Client: How does the starting design, a 93-residue minibinder, sit on its target, a toxin?

Target: MKPITWDPGKNALLRSERGVSFEDVVFHISVGDILDTLEHPNQERYPGQRIHVIEIEGYAYLVPYVETADEVFLKTIIPSRKATKTYLGGP

Starting design: NSEIDRLIRELDALSAQMRERDRIYRELNDQNDELEPKYIILQQERTEIMGGILKAITLPMPDAERIRRLKALVAAAKAYLEFADRVIAEARQ

Structure prediction before any mutation:
């Protein structure tokens, strides 16, 4: 499996603002909580970027990432009400 | 360096404004699934800018390079606010 990396400063920001971390994402990937993988909706601004849909404790998160031959680089973690409704059947 | 201090104070003010637009758009996005593509852009751009600010403040570098980075971040934060204000206005119509 390719190494998964991220910006430590963004990780600290996400912990502070949202109570989630890239370590949480990696854990939930490892236990099979990838619900889907999507193309980024704005390919002009984010060419080749894809988004994992990850379940963490009953809620769905969008995790944009860039993949190269050598690594997977996680960009951020975005809570999504729409994805939660779509993939987990919430209201 | 007084220019660095000024740019950091300007970025602190812009960061507060970006956080407020983030809060507003998240509330709108919670009410309308069609807003999510722009919500994703806003979330990524704010996180990129905030990560860049942290690096420009904390990493060792020459003052001239720090000033160049801080100026670029001021410009990026202002562009983010212009974009956020447009999409908020559109979502409210």

Consultant: Mostly through its second helix. Binder Ile40 lies against target Pro41, Ile51, Leu62 and Ile78, with hydrogen bonds and salt bridges on either side. All structures and binding effects here are model predictions, and experiments might disagree.

Client: What does K55N do?

Consultant: It is expected to help, and this variant becomes the working design. Binder Lys55, on the second helix, forms a salt bridge with target Asp7. Asn55 hydrogen-bonds to both Asp7 and the target's Gly9 backbone, so a short amide may fit this spot better.

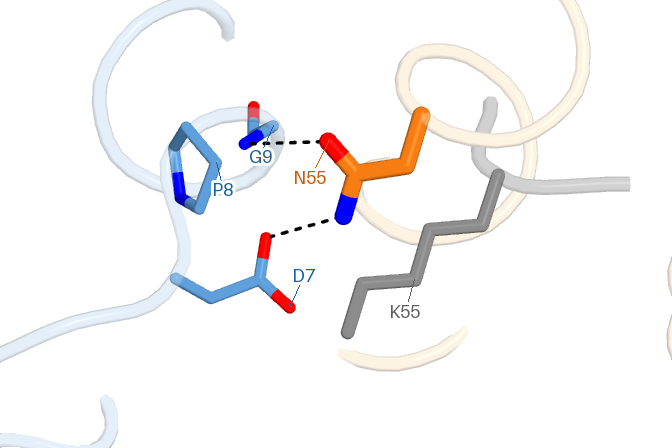
K55N beside target Asp7, Pro8 and Gly9, with the old side chain gray, the new one orange and target residues blue. In every panel, a dashed line is a polar contact in that particular model; a bond that most other predictions lack is treated as absent in the text.

Client: And R19A with E45M?

Consultant: That pair is predicted to bind more weakly and is set aside. On the binder's first helix, Ala19 loses arginine's salt bridge to target Glu17. Binder Met45 trades a hydrogen bond to target Tyr46 for packing against target Arg45. Either loss could be responsible.

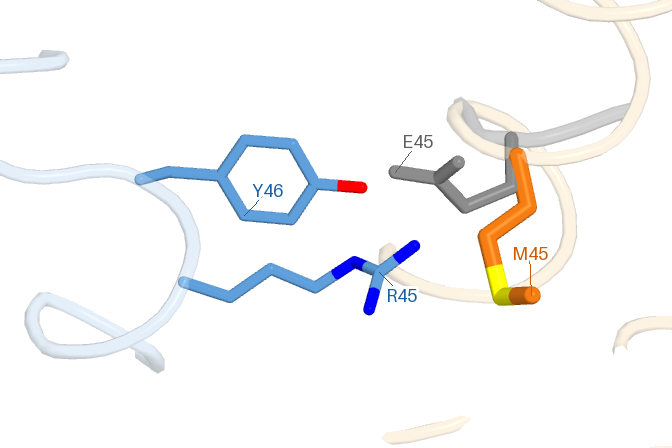
E45M with target Arg45 and Tyr46.

Client: What about Q44M?

Consultant: It is predicted to be neutral, so Gln44 stays. The binder's glutamine hydrogen-bonds to target His40 and Gln49, whereas methionine rests against target His40, Tyr46, Pro64 and Lys75. Flexible nonpolar packing may make up for the lost bonds.

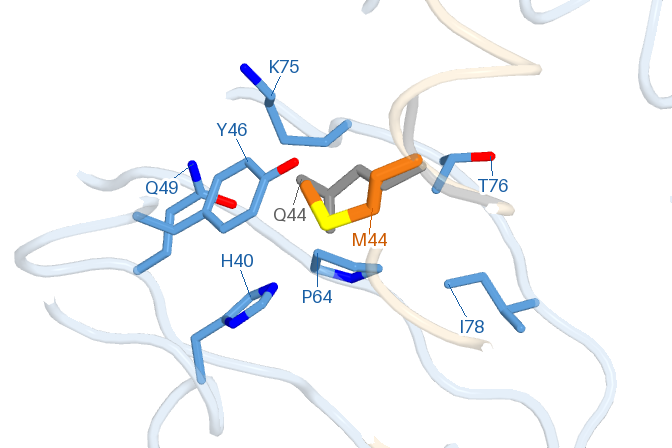
Q44M among target His40, Tyr46, Gln49, Pro64 and Lys75.

Client: How do I41E and L54I fare together?

Consultant: They give a better predicted binder, and both are carried forward. Binder Glu41 gives up isoleucine's packing against target Arg45 and Tyr46 but hydrogen-bonds to target Asn42. Binder Ile54 extends leucine's contact with target Gly9 to Ala12 and Leu13. Both changes look useful, though this step cannot separate them.

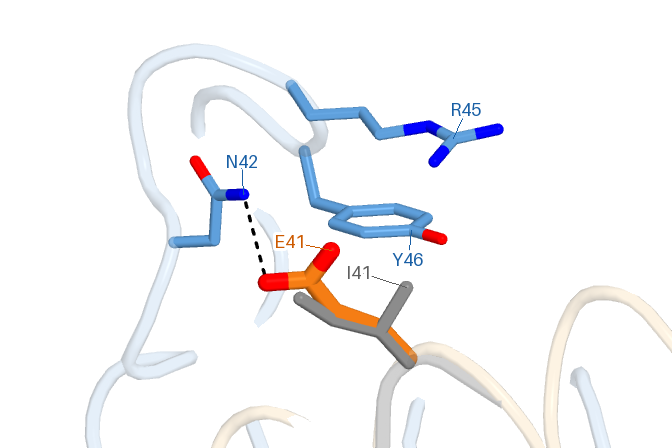
I41E near target Asn42, Arg45 and Tyr46.

Client: What happens with R19P and E41I?

Consultant: They are expected to hurt, and neither is kept. Binder Ile41 loses the hydrogen bond to target Asn42, while binder Pro19 loses the salt bridge to target Glu17. Proline lacks a backbone amide hydrogen, so it may also disturb the first helix.

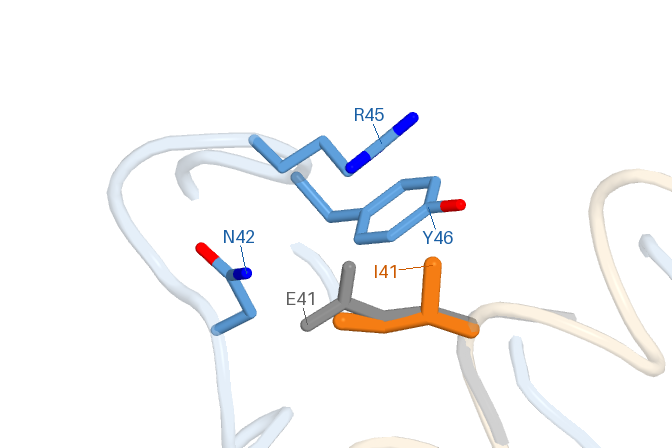
E41I near target Asn42, Arg45 and Tyr46.

Client: And I40R?

Consultant: It is predicted to bind far more weakly, so Ile40 stays. That binder residue nestles among target His40, Pro41, Ile51 and Leu62. The arginine variant cannot be placed reliably, leaving no new contacts to interpret, but burying a long, charged side chain in this largely nonpolar patch is probably costly.

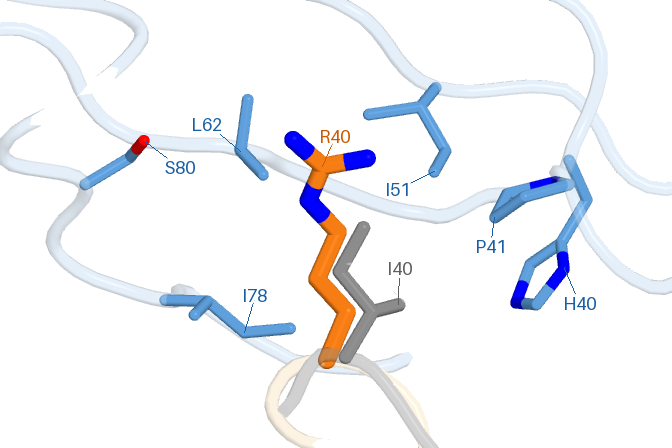
I40R laid onto the earlier design's pose, with target His40, Pro41, Ile51, Leu62 and Ile78.

Client: What does E48Q change?

Consultant: Predicted binding is about the same, and Glu48 remains. The binder's salt bridge to target Lys10 becomes a hydrogen bond, with the packing preserved. A polar partner seems sufficient for that lysine, even without a charge.

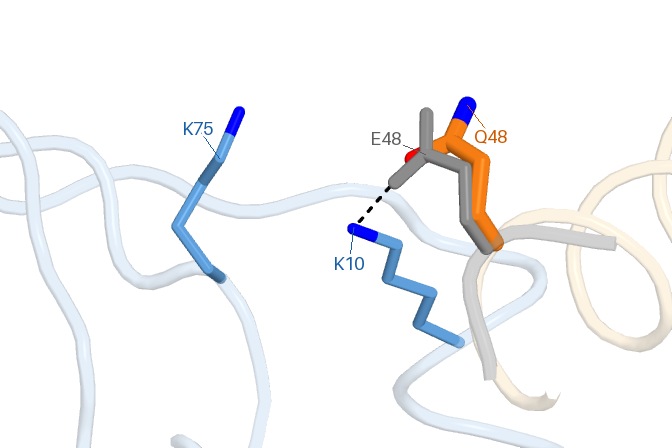
E48Q beside target Lys10 and Lys75.

Client: How about D33P with E45L?

Consultant: The pair is predicted to be neutral and is not adopted. Binder Pro33 still touches target Lys82 but loses the salt bridge to target Lys85. Binder Leu45 only grazes target Arg45 and Tyr46, where glutamate makes a salt bridge and a hydrogen bond. Those polar links appear dispensable here.

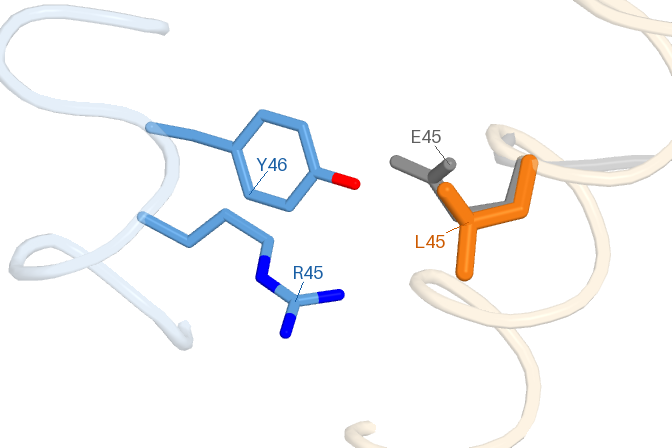
E45L with target Arg45 and Tyr46.

Client: And M50L?

Consultant: It is expected to make little difference, so Met50 stays. Either binder side chain leans on target Leu13, which suggests that similarly sized hydrophobic residues can do the same job.

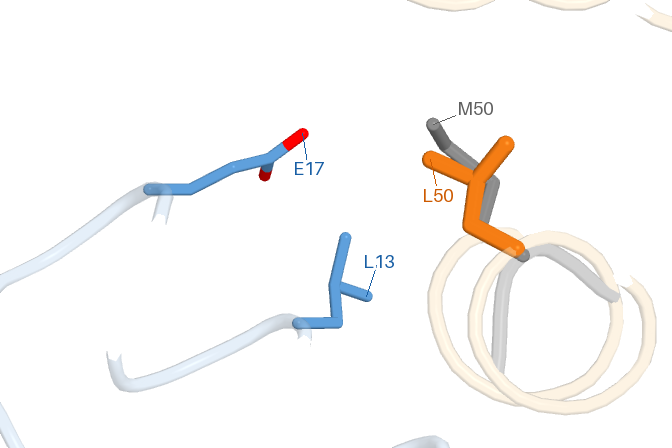
M50L near target Leu13 and Glu17.

Client: What comes of E36D?

Consultant: This mutation is predicted to be deleterious and is dropped. Binder Glu36 hydrogen-bonds to target Ser80 and lies along target Lys82. Aspartate, one carbon shorter, loses the bond and only brushes the lysine. With the charge unchanged, reach is the likely problem.

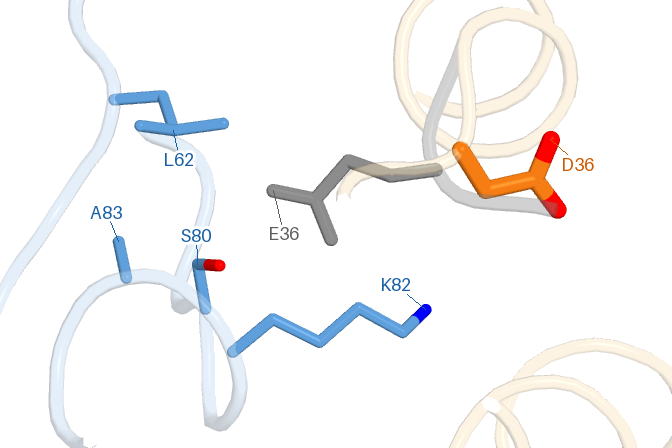
E36D with target Leu62, Ser80 and Lys82.

Client: What about Q43D together with I49V?

Consultant: The variant is predicted to bind more tightly and becomes the working design. Binder Asp43 turns a hydrogen bond with target Arg18 into a salt bridge while still touching target Ile78. Binder Tyr39 also shifts its hydrogen bond from the target's Pro79 backbone to Arg18. Binder position 49 has no lasting target contact either way, so charge pairing is a plausible explanation, though the mutations are not tested apart.

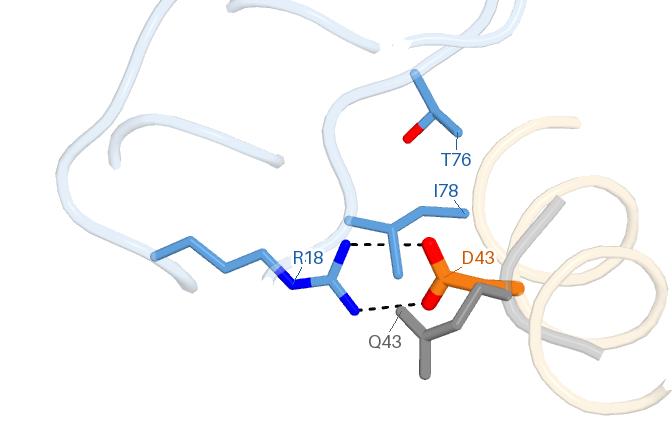
Q43D beside target Arg18, Thr76 and Ile78.

Client: And P37M with E41W?

Consultant: They make a poorer predicted binder and are left out. Binder Met37 touches target Pro41, as its predecessor does. Binder Trp41 covers target Asn42, Arg45 and Tyr46, but lacks the hydrogen bond to Asn42 and salt bridge to Arg45 that glutamate now makes. Binder Ile40 also loses contact with target His40 and Pro41, perhaps because the added bulk shifts the helix.

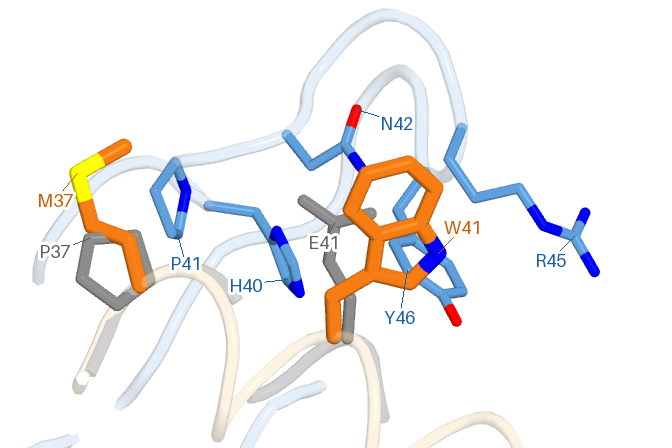
E41W and P37M with target Pro41, Asn42, Arg45 and Tyr46.

Client: How do E45M and E48Q behave in combination?

Consultant: They are predicted to be neutral, leaving the working design unchanged. Binder Met45 loses the hydrogen bond to target Tyr46 and makes little contact, while binder Gln48 holds target Lys10 through a hydrogen bond in place of the salt bridge. This hints that R19A accounts for the earlier loss alongside E45M, although the surrounding design differs.

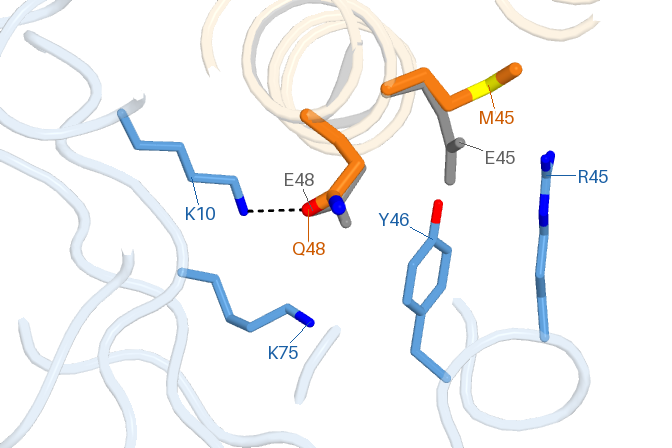
E48Q and E45M with target Lys10, Arg45, Tyr46 and Lys75.

Client: What do D33W and Q44Y do?

Consultant: Together they are expected to hurt, so neither stays. Binder Trp33 spreads over target Arg81, Lys82 and Lys85 but gives up the salt bridge to Lys85. Binder Tyr44 meets target Tyr46 and Lys75, losing the hydrogen bonds to target His40 and Gln49. Methionine loses those bonds without apparent cost, so the rigid ring may fit poorly, though the tryptophan could also contribute.

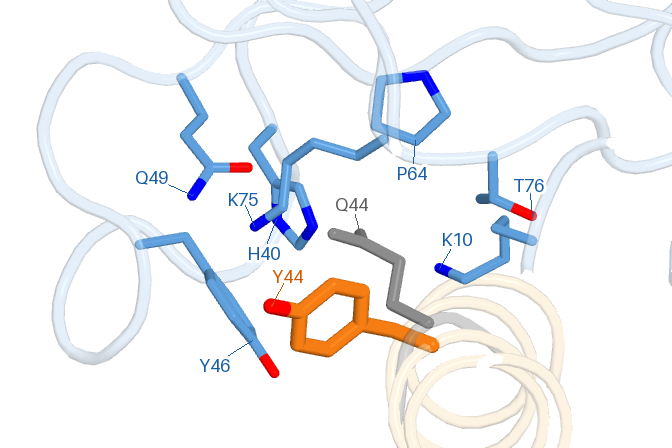
Q44Y among target His40, Tyr46, Gln49, Pro64 and Lys75.

Client: And I54N with N55Y?

Consultant: This is a much poorer predicted binder, and it is set aside. Binder Ile54 fits against target Gly9, Ala12 and Leu13, a surface that polar asparagine hardly reaches. Binder Tyr55 loses the hydrogen bonds to target Asp7 and Gly9 and finds no stable replacement. Losing both neighbors' contacts probably loosens this end of the interface.

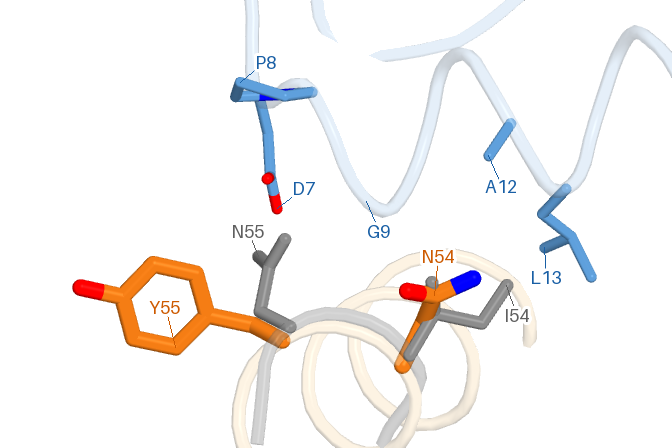
I54N and N55Y beside target Asp7, Gly9, Ala12 and Leu13.

Client: What about T47G and I54L?

Consultant: The pair is predicted to be deleterious and is not kept. Binder Thr47 touches target Leu13 and hydrogen-bonds to target Thr76, whereas glycine offers little contact and tends to destabilize helices. Binder Glu48 also switches its salt bridge from target Lys10 to Lys75. Binder Leu54 keeps isoleucine's partners, making glycine the likelier cause, though unproven.

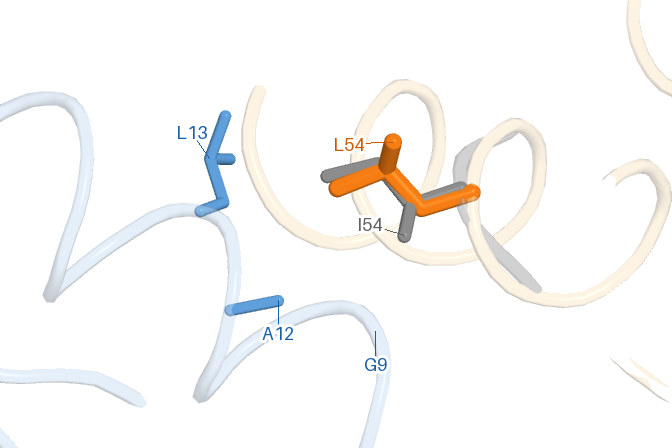
I54L against target Gly9, Ala12 and Leu13.

Client: How does I40W fare?

Consultant: It is predicted to bind more weakly, so Ile40 remains. Binder Trp40 still reaches target Pro41, Ile51, Leu62 and Ile78 but loses His40, and binder Pro37 parts from target Pro41. The patch seems to be selective about size and shape as well as hydrophobicity.

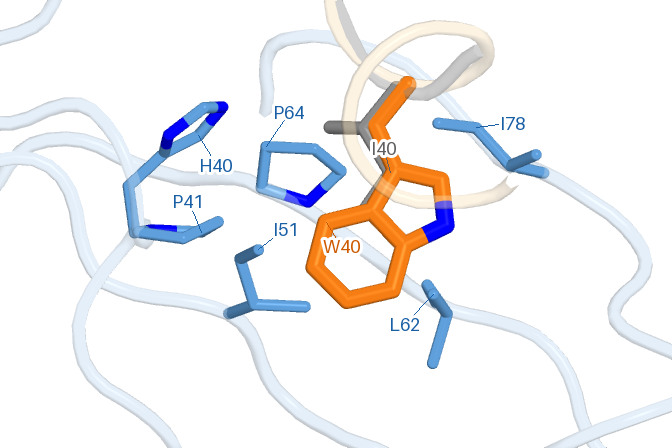
I40W among target His40, Pro41, Ile51, Leu62 and Ile78.

Client: And E36Q?

Consultant: No real change in binding is predicted, and Glu36 stays. Binder Gln36 preserves the hydrogen bond to target Ser80 and the packing against target Leu62 and Lys82. Taken with E36D, this suggests that length matters more than charge here.

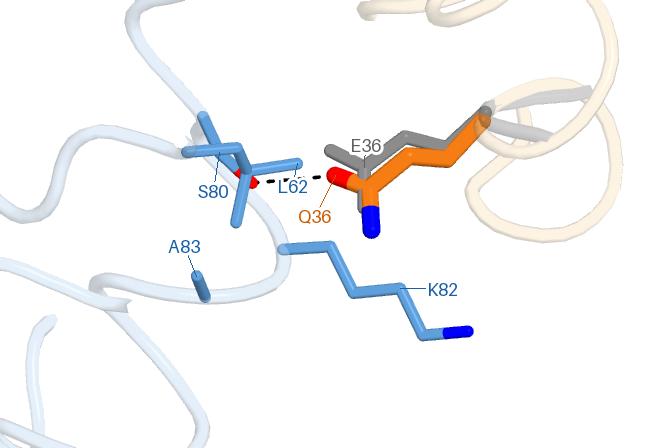
E36Q with target Leu62, Ser80 and Lys82.

Client: What does D30W do?

Consultant: It is predicted to be neutral and is not adopted. Asp30, on the binder's first helix, forms a salt bridge with target Arg81. Tryptophan still lies against that arginine, and a backbone hydrogen bond replaces the bridge, apparently an even trade.

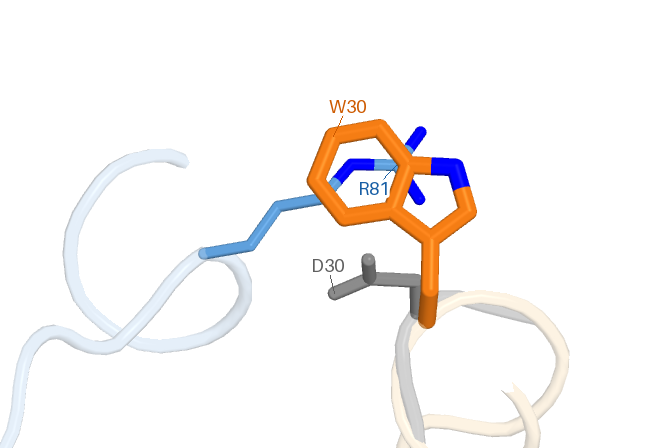
D30W beside target Arg81.

Client: Which design ranks best overall?

Consultant: The one carrying I41E, Q43D, I49V, L54I and K55N. It is predicted to bind far more tightly than the start, with a confidently modelled interface.

Final design: NSEIDRLIRELDALSAQMRERDRIYRELNDQNDELEPKYIELDQERTEVMGGIINAITLPMPDAERIRRLKALVAAAKAYLEFADRVIAEARQ

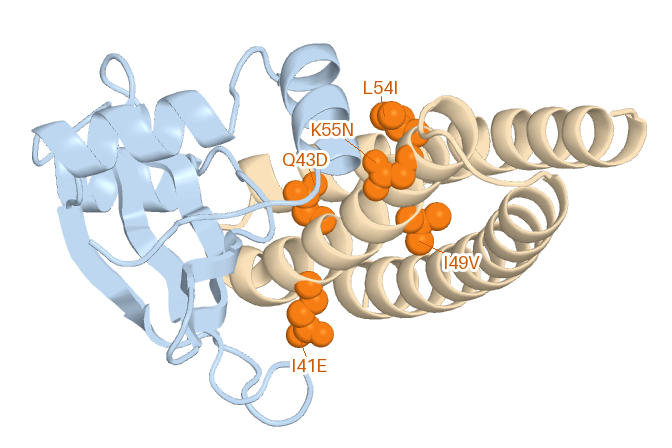
The final complex, with the target pale blue, the binder pale orange and side chains that differ from the start as orange spheres.

Client: So what does this target want from a binder?

Consultant: The predictions favor a helix with a compact hydrophobic residue, Ile40, on the target's Pro41, Ile51, Leu62 and Ile78 patch. Further along, they favor an aliphatic residue at binder position 54 against target Gly9, Ala12 and Leu13, and binder Asn55 bonding to target Asp7 and Gly9.

Around these, they favor matched polar groups, including glutamate or glutamine at binder position 36 to reach target Ser80. Evidence from paired mutations also supports binder Glu41 facing target Asn42 and Arg45, binder Asp43 facing target Arg18, and binder Thr47 facing target Thr76. Binder positions 30, 45, 48 and 50 appear more forgiving, and 44 accepts glutamine or methionine.

In the binder, the predictions disfavor arginine or tryptophan at 40, the shorter aspartate at 36, and especially among the pairs, asparagine at 54 with tyrosine at 55. Less certainly, they argue against large aromatics at 41 or 44, glycine at 47 and replacing Arg19.